# Editing a nanobody against a Hyphomicrobiales outer membrane lipoprotein

The target is an outer membrane lipoprotein from Hyphomicrobiales, possibly a single domain of it.

Target sequence: MASSPFDGQWIGTDGVAVSTLRNGTFESRSVQTGEQLTSGTYGVRDQSTIDLDFYSIKSQKRTTAACLLVSRNQMNCTLASGTRFVLNRRQA

Starting nanobody (numbered sequentially, not by an antibody scheme): QVQLVQSGGGLVQAGGSLRLSCAASVRNFSTSSLGWYRQAPGKQRELVADIYSNGNTYYADSGKGRFTISRDNAKNTVYLQMNRLKPEDTAVYYCHAFFEGRDYDEAWGQGTQVTVSS

All structures and binding outcomes here are computed estimates, and none has been measured.

## Round 1: F98Y and D103N

Should F98Y and D103N be adopted, the target is predicted to be held more weakly. In the binder's CDR3, F98 lies against target L79, T83 and F85, while D103 touches target L37 and hydrogen-bonds to S56. The variant cannot be placed reliably. A hydroxyl on a largely nonpolar patch or the lost charge could be responsible. The starting design remains the running best.

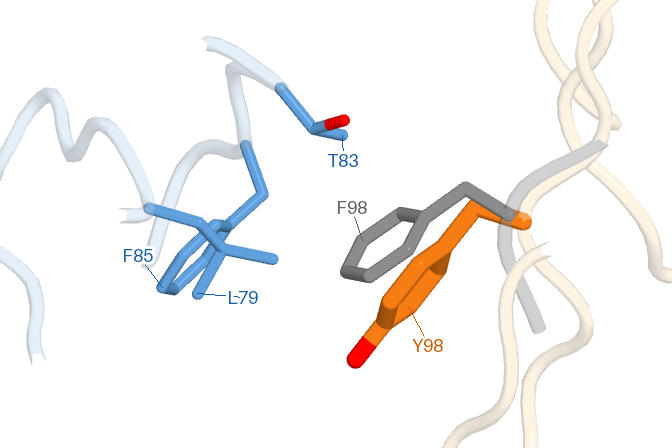
F98Y near target L79, T83 and F85, overlaid on the earlier pose, with the old side chain gray, the new one orange and target residues blue. In every panel, a dashed line is a polar contact in that particular model; the text follows the consensus of the predictions, so the two can differ.

## Round 2: E100W and E106S

Of the two, the running best and the E100W/E106S variant, the better predicted binder is the running best. In CDR3, tryptophan removes the like-charge pairing of E100 with target D14 but adds bulk. Serine may be too short for E106's hydrogen bonds to target S81 and T83. No dependable pose emerges, and both edits are dropped.

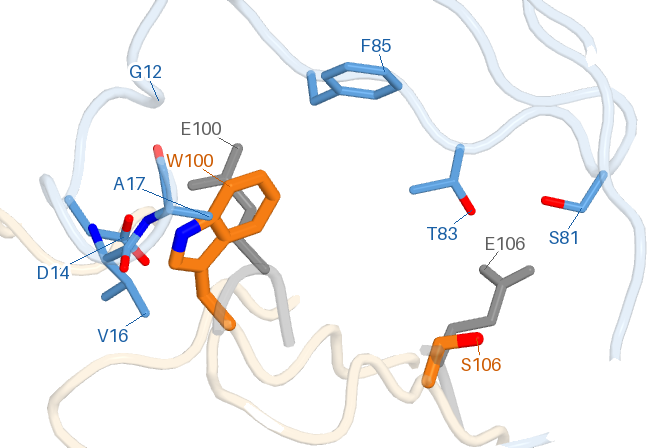
E100W and E106S near target D14, S81 and T83, overlaid on the earlier pose.

## Round 3: T31H and F98L

With T31H and F98L introduced, predicted affinity falls. T31, in CDR1, rests against target V16, and F98 covers target L79, T83 and F85. The variant's placement is uncertain, so contacts cannot show which edit is costly. Neither is kept.

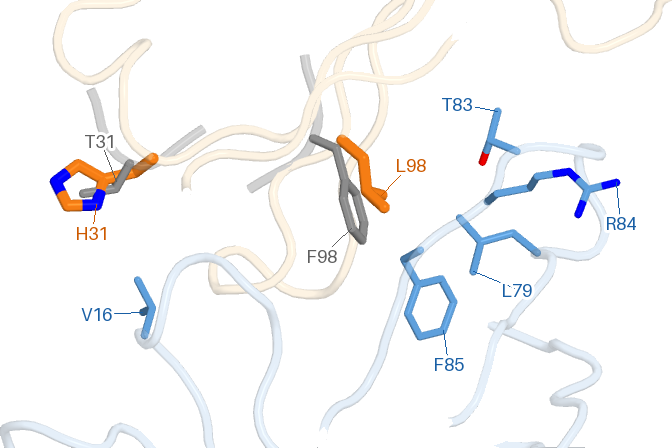
T31H and F98L with target V16, L79, T83 and F85.

## Round 4: E100F

Should E100F be adopted, the modelled hold on the target weakens, so E100 stays. Removing a negative charge beside target D14 sounds helpful, yet the variant finds no convincing pose. As with tryptophan, a large nonpolar ring may suit this polar loop poorly.

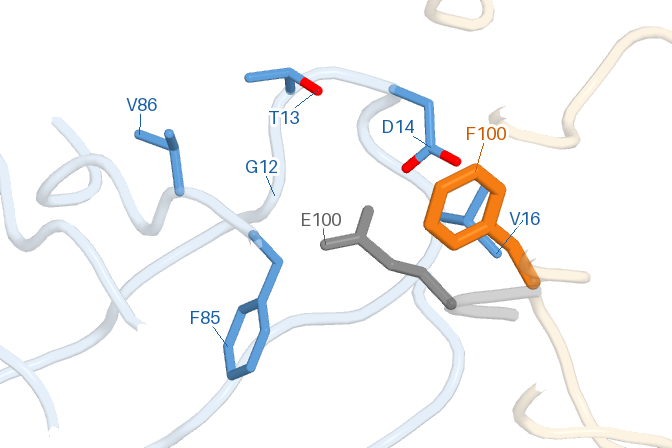
E100F near target T13, D14 and V16, overlaid on the earlier pose.

## Round 5: S53A and Y104F

Between the running best and the S53A/Y104F variant, the better predicted binder is the variant, which becomes the running best. Each edit removes a hydroxyl. In CDR2, S53 only grazes target D14, whereas A53 sits against it. In CDR3, F104 gives up tyrosine's hydrogen bond to target S19, keeps T38, F54 and F85, and adds A17 and S28.

Binder N54 also meets target T13, and the backbones of G101 and D103 gain hydrogen bonds to target D14 and S56 respectively. A closer fit probably outweighs the lost bond, though neither edit can be credited alone.

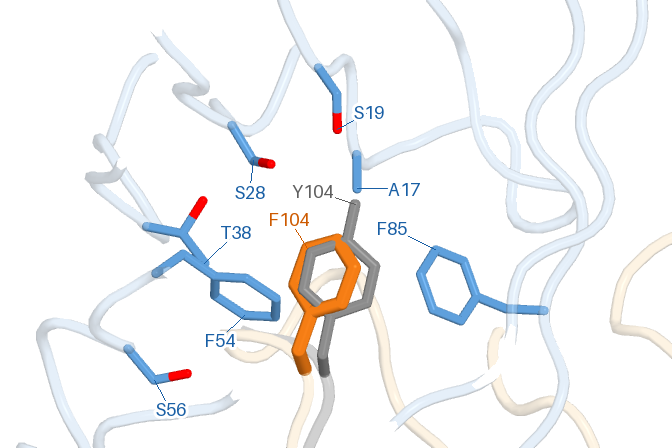
Y104F among target A17, S19, S28, T38, F54 and F85.

## Round 6: N54S

With N54S introduced, computed affinity falls, and the edit is dropped. Binder N54, in CDR2, leans on target T13 and shares a backbone-to-backbone hydrogen bond with it. Serine keeps no consistent contact, suggesting that the longer side chain helps seat this backbone.

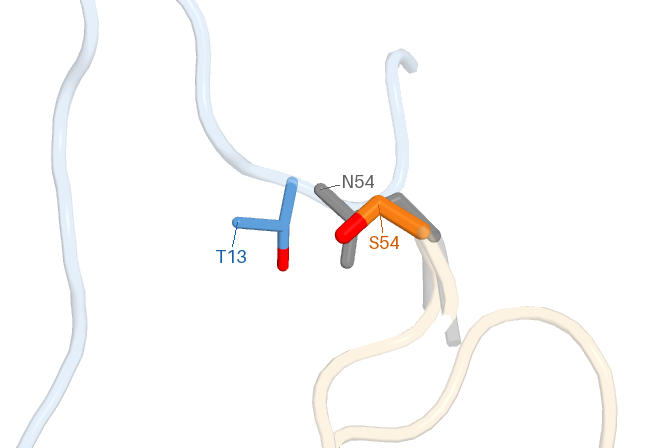
N54S beside target T13.

## Round 7: Y52D and G101L

Should Y52D and G101L be adopted, the target is expected to be held far more weakly. Aspartate replaces a CDR2 ring lying against target T13 and brings negative charge toward the loop carrying D14. Leucine may crowd the CDR3 backbone where G101 bonds to target D14. Either could explain the lack of a reliable pose, and both are discarded.

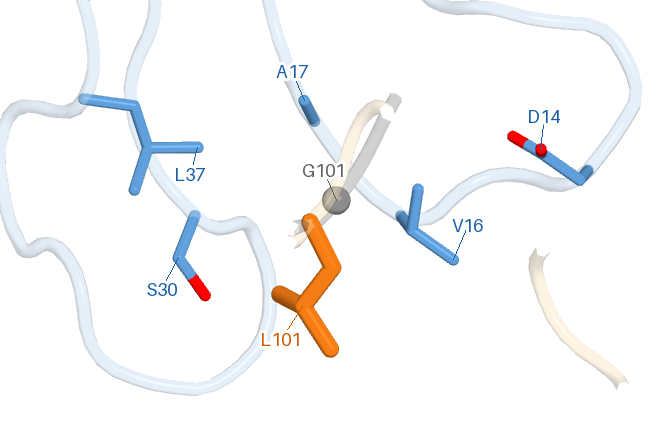
G101L near target D14, V16, A17 and L37.

## Round 8: A53L and D103N

Of the running best and the A53L/D103N variant, the running best is the better predicted binder by far, and it stands. A53 fits against target D14, perhaps leaving no room for leucine. D103 hydrogen-bonds to target S56, the K58 backbone and S59, a network that neutral asparagine may support less well. The variant has no trustworthy pose to separate these explanations.

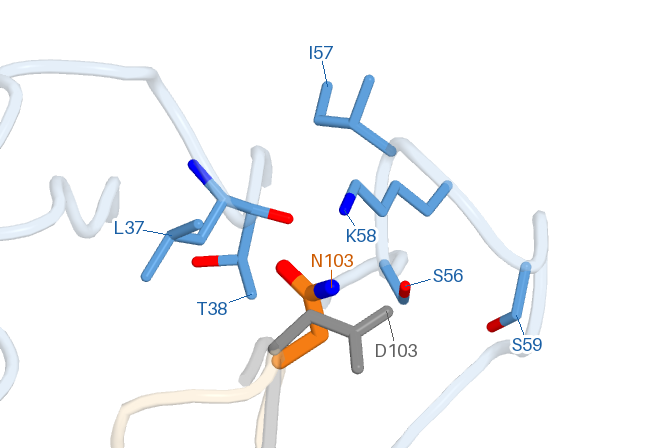
D103N near target L37, S56, K58 and S59.

## Round 9: T31Y

With T31Y introduced, predicted affinity rises, and the variant becomes the running best. By this stage T31 only brushes target D14 and V16. Tyrosine lies against both and hydrogen-bonds to target Q32. Its longer reach appears to close a gap between CDR1 and the target.

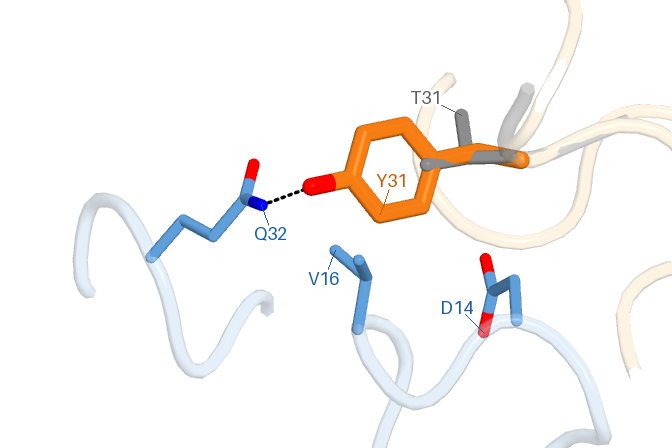
T31Y with target D14, V16 and Q32.

## Round 10: N54A and G101N

Should N54A and G101N be adopted, the modelled hold becomes far weaker, so neither is kept. Alanine shortens the side chain touching target T13, as serine did. Asparagine restricts the flexible glycine backbone that bonds to target D14. Both are plausible costs, but the variant's pose is too uncertain to tell.

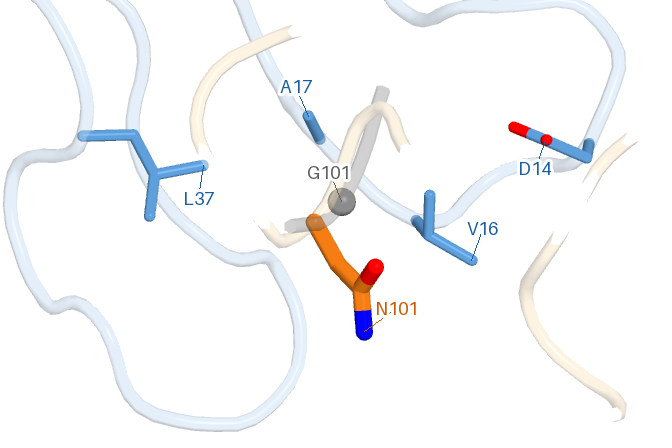
G101N near target D14, V16, A17 and L37.

## Round 11: D105E

Of the running best and the D105E variant, neither is predicted to be the better binder, and D105 stays. This CDR3 aspartate forms a salt bridge with target K61, while the longer glutamate makes no lasting contact. Binder D103 also trades its backbone bond to target S56 for a side-chain bond and loses packing against S56 and K58. The salt bridge seems to contribute little here.

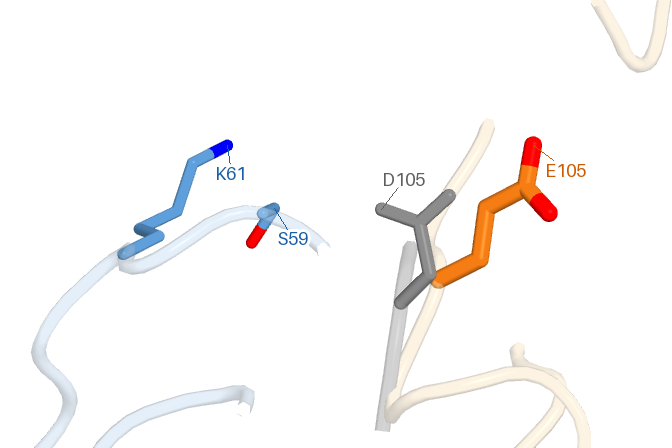
D105E near target S59 and K61.

## Round 12: Y31T and R102F

With Y31T and R102F introduced, computed affinity falls sharply, and both are dropped. Y31T removes the ring that reaches target D14, V16 and Q32. R102, in CDR3, only skims target L37 and K58. No reliable pose results. Round 9 suggests that the reversion is costly, leaving the effect of R102F unresolved.

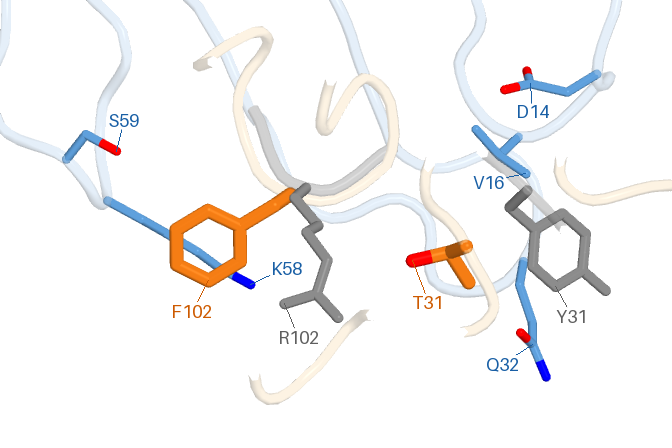
Y31T and R102F with target D14, V16, Q32, K58 and S59.

## Round 13: Y52R

Should Y52R be adopted, the target is predicted to be held far more weakly, so Y52 stays. Its ring lies against target T13 and V86, whereas arginine hardly reaches T13. Binder Y31 loses its packing with target D14, N54 loses T13, and D103 swaps its backbone bond to S56 for a side-chain bond. The ring probably steadies neighboring contacts in a way a flexible, charged chain cannot.

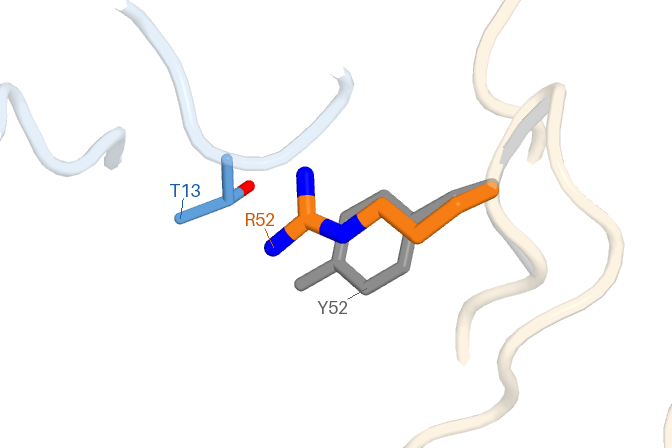
Y52R beside target T13, with the old binder overlaid on the new pose.

## Round 14: Y58I and D103S

Between the running best and the Y58I/D103S variant, the running best remains the predicted favorite by a wide margin. Binder Y58, in CDR2, rests against target R84, and isoleucine loses that contact. S103 still bonds to target S56 but lacks aspartate's contacts with L37, K58 and S59. Binder Y31 also loses its D14 packing and Q32 bond. Both edits shed contacts, so the cost may be shared.

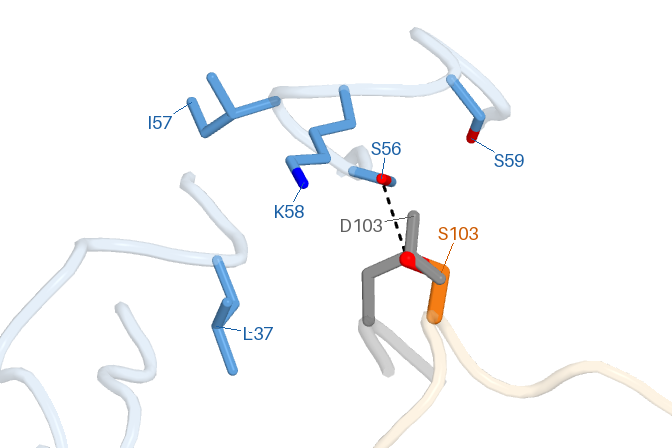
D103S near target L37, S56, K58 and S59.

## Round 15: A53D and F98A

With A53D and F98A introduced, expected affinity drops steeply, and neither is kept. A53 nestles against target T13 and D14, its backbone bonded to T13, so aspartate here risks repulsion from D14. F98A removes most of the side chain covering target L79, T83 and F85. These remain inferences, since the variant has no credible placement.

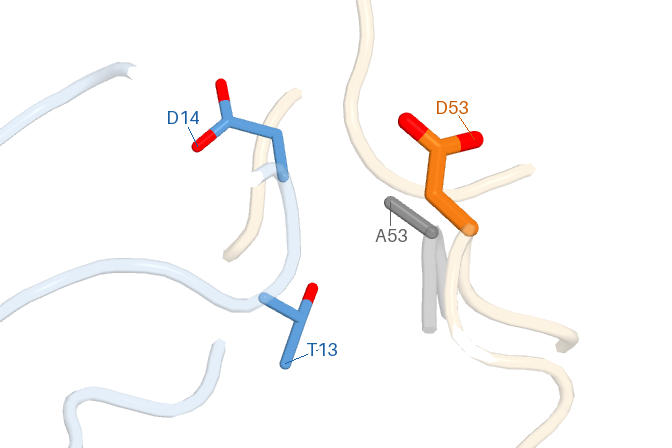
A53D beside target T13 and D14, overlaid on the earlier pose.

## Round 16: E100L and D103S

Should E100L and D103S be adopted, the modelled hold weakens greatly, and both are set aside. Despite lying near target D14, E100 now hydrogen-bonds to the T13 backbone, which a leucine side chain cannot do. Serine again shortens the residue serving target S56, K58 and S59. No dependable pose is found to apportion the loss.

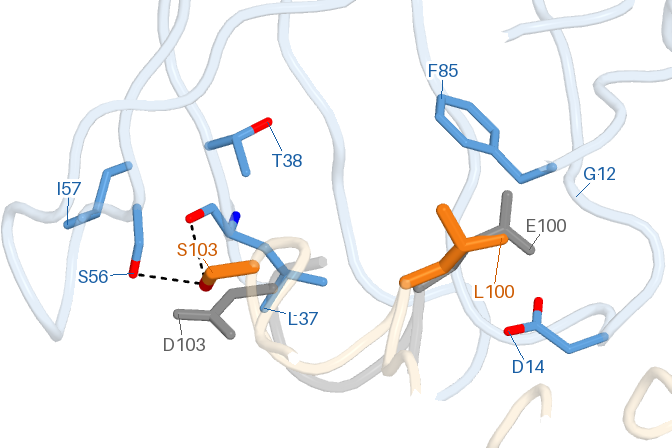
E100L and D103S with target G12, D14, L37 and S56.

## Round 17: Y31T and E106L

Of the running best and the Y31T/E106L variant, the better predicted binder is the running best, which stands. Neither new residue keeps a steady contact, so Y31's interactions and E106's bonds to target S81 and T83 disappear.

The binder shifts. Its framework Y37 meets target T83 and the R84 backbone, and E100 touches T13. Meanwhile A53, Y58 and F98 lose target D14, R84 and L79 respectively. The new contacts apparently do not make up for the old.

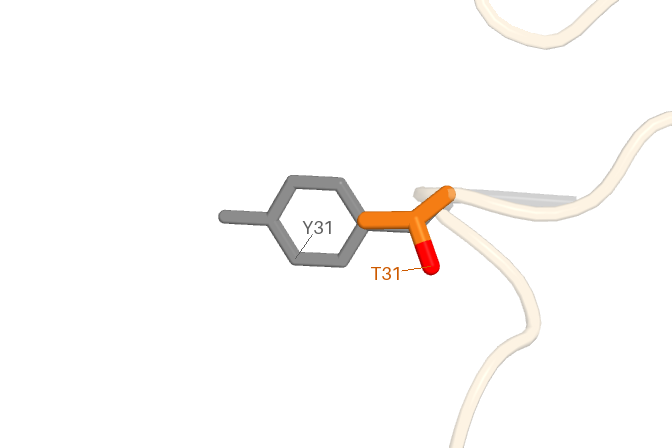
Y31T, with the old binder overlaid on the new pose and no target residue close enough to draw.

## Round 18: F98L and R102F

With F98L and R102F introduced, predicted affinity rises sharply, and the variant becomes the running best. L98 keeps target L79 and T83 but releases F85. F102 finds a nonpolar partner in target V16, where arginine only skimmed L37 and K58.

The backbones of binder D103 and F104 now hydrogen-bond to target K61. D103 also gains a side-chain bond to S56 while losing its backbone bond and packing there, and Y31 loses its bond to Q32. CDR3 appears to settle into a better fit. Each edit earlier belonged to a losing pair that also changed position 31, so the benefit may depend on their combination or on Y31.

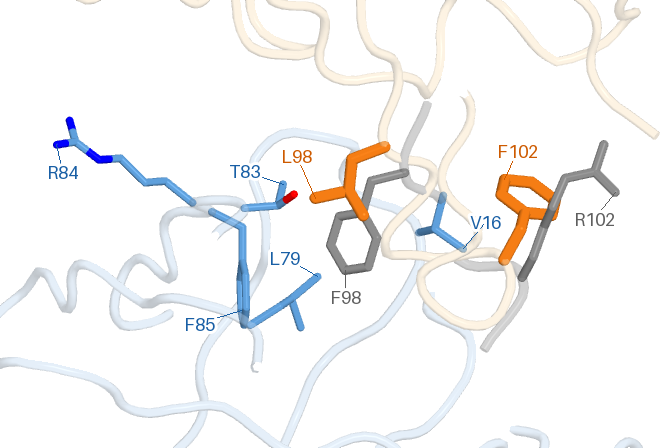
F98L and R102F with target V16, L79, T83 and F85.

## Round 19: L98P and F104S

Should L98P and F104S be adopted, the target is expected to be held far more weakly, so both are dropped. Proline constrains the backbone where L98 meets target L79 and T83. Serine removes the ring lying among target F54, T63, L79 and F85. The variant cannot be placed reliably, plausibly because this hydrophobic cluster is disrupted.

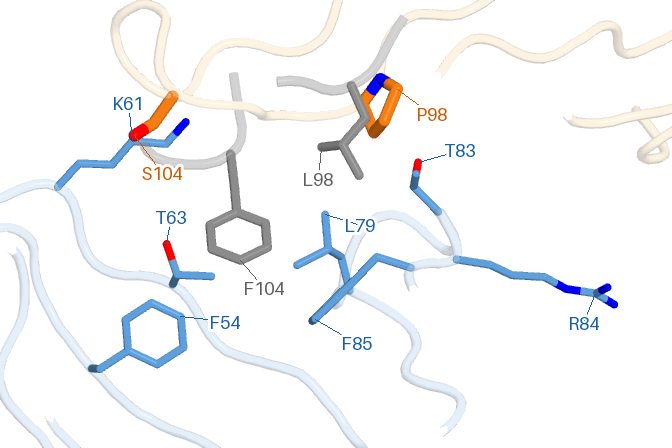
L98P and F104S near target F54, T63, L79, T83 and F85, overlaid on the earlier pose.

## The resulting design

The best design overall comes from round 18 and carries T31Y, S53A, F98L, R102F and Y104F. It is predicted to bind far better than the start, with a confidently modelled interface.

Final sequence: QVQLVQSGGGLVQAGGSLRLSCAASVRNFSYSSLGWYRQAPGKQRELVADIYANGNTYYADSGKGRFTISRDNAKNTVYLQMNRLKPEDTAVYYCHALFEGFDFDEAWGQGTQVTVSS

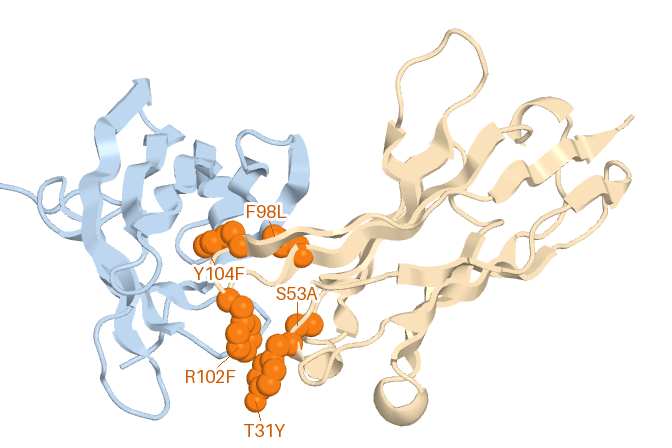
The whole final complex, with the target pale blue, the binder pale orange and side chains that differ from the start as orange spheres.

## What this target wants from a binder

The predictions favor nonpolar CDR3 side chains against the target's strands. Binder F104 covers target F54, T63, L79 and F85, and L98 covers L79 and T83. Binder F102 adds a ring against target V16. These residues arrived in paired edits, so their individual contributions are uncertain.

Around target T13 and D14, the predictions favor tyrosines at binder positions 31 and 52 and asparagine at 54, each supported by a single-edit comparison. Small residues at 53 and 101 appear to let the backbone approach and hydrogen-bond.

At the edges, the favored design keeps binder D103 for target S56 and S59, H96 for T83, E106 for S81 and T83, and Y58 and framework L47 against R84. Position 105 tolerates either acidic residue.

The predictions argue against charge at binder position 52, a shorter side chain at 54, and nonpolar replacements for E100, despite its closeness to target D14. On evidence from paired edits only, they also discourage enlarging 53 or 101, replacing D103 or E106, and stripping the hydrophobic bulk from 98 or 104.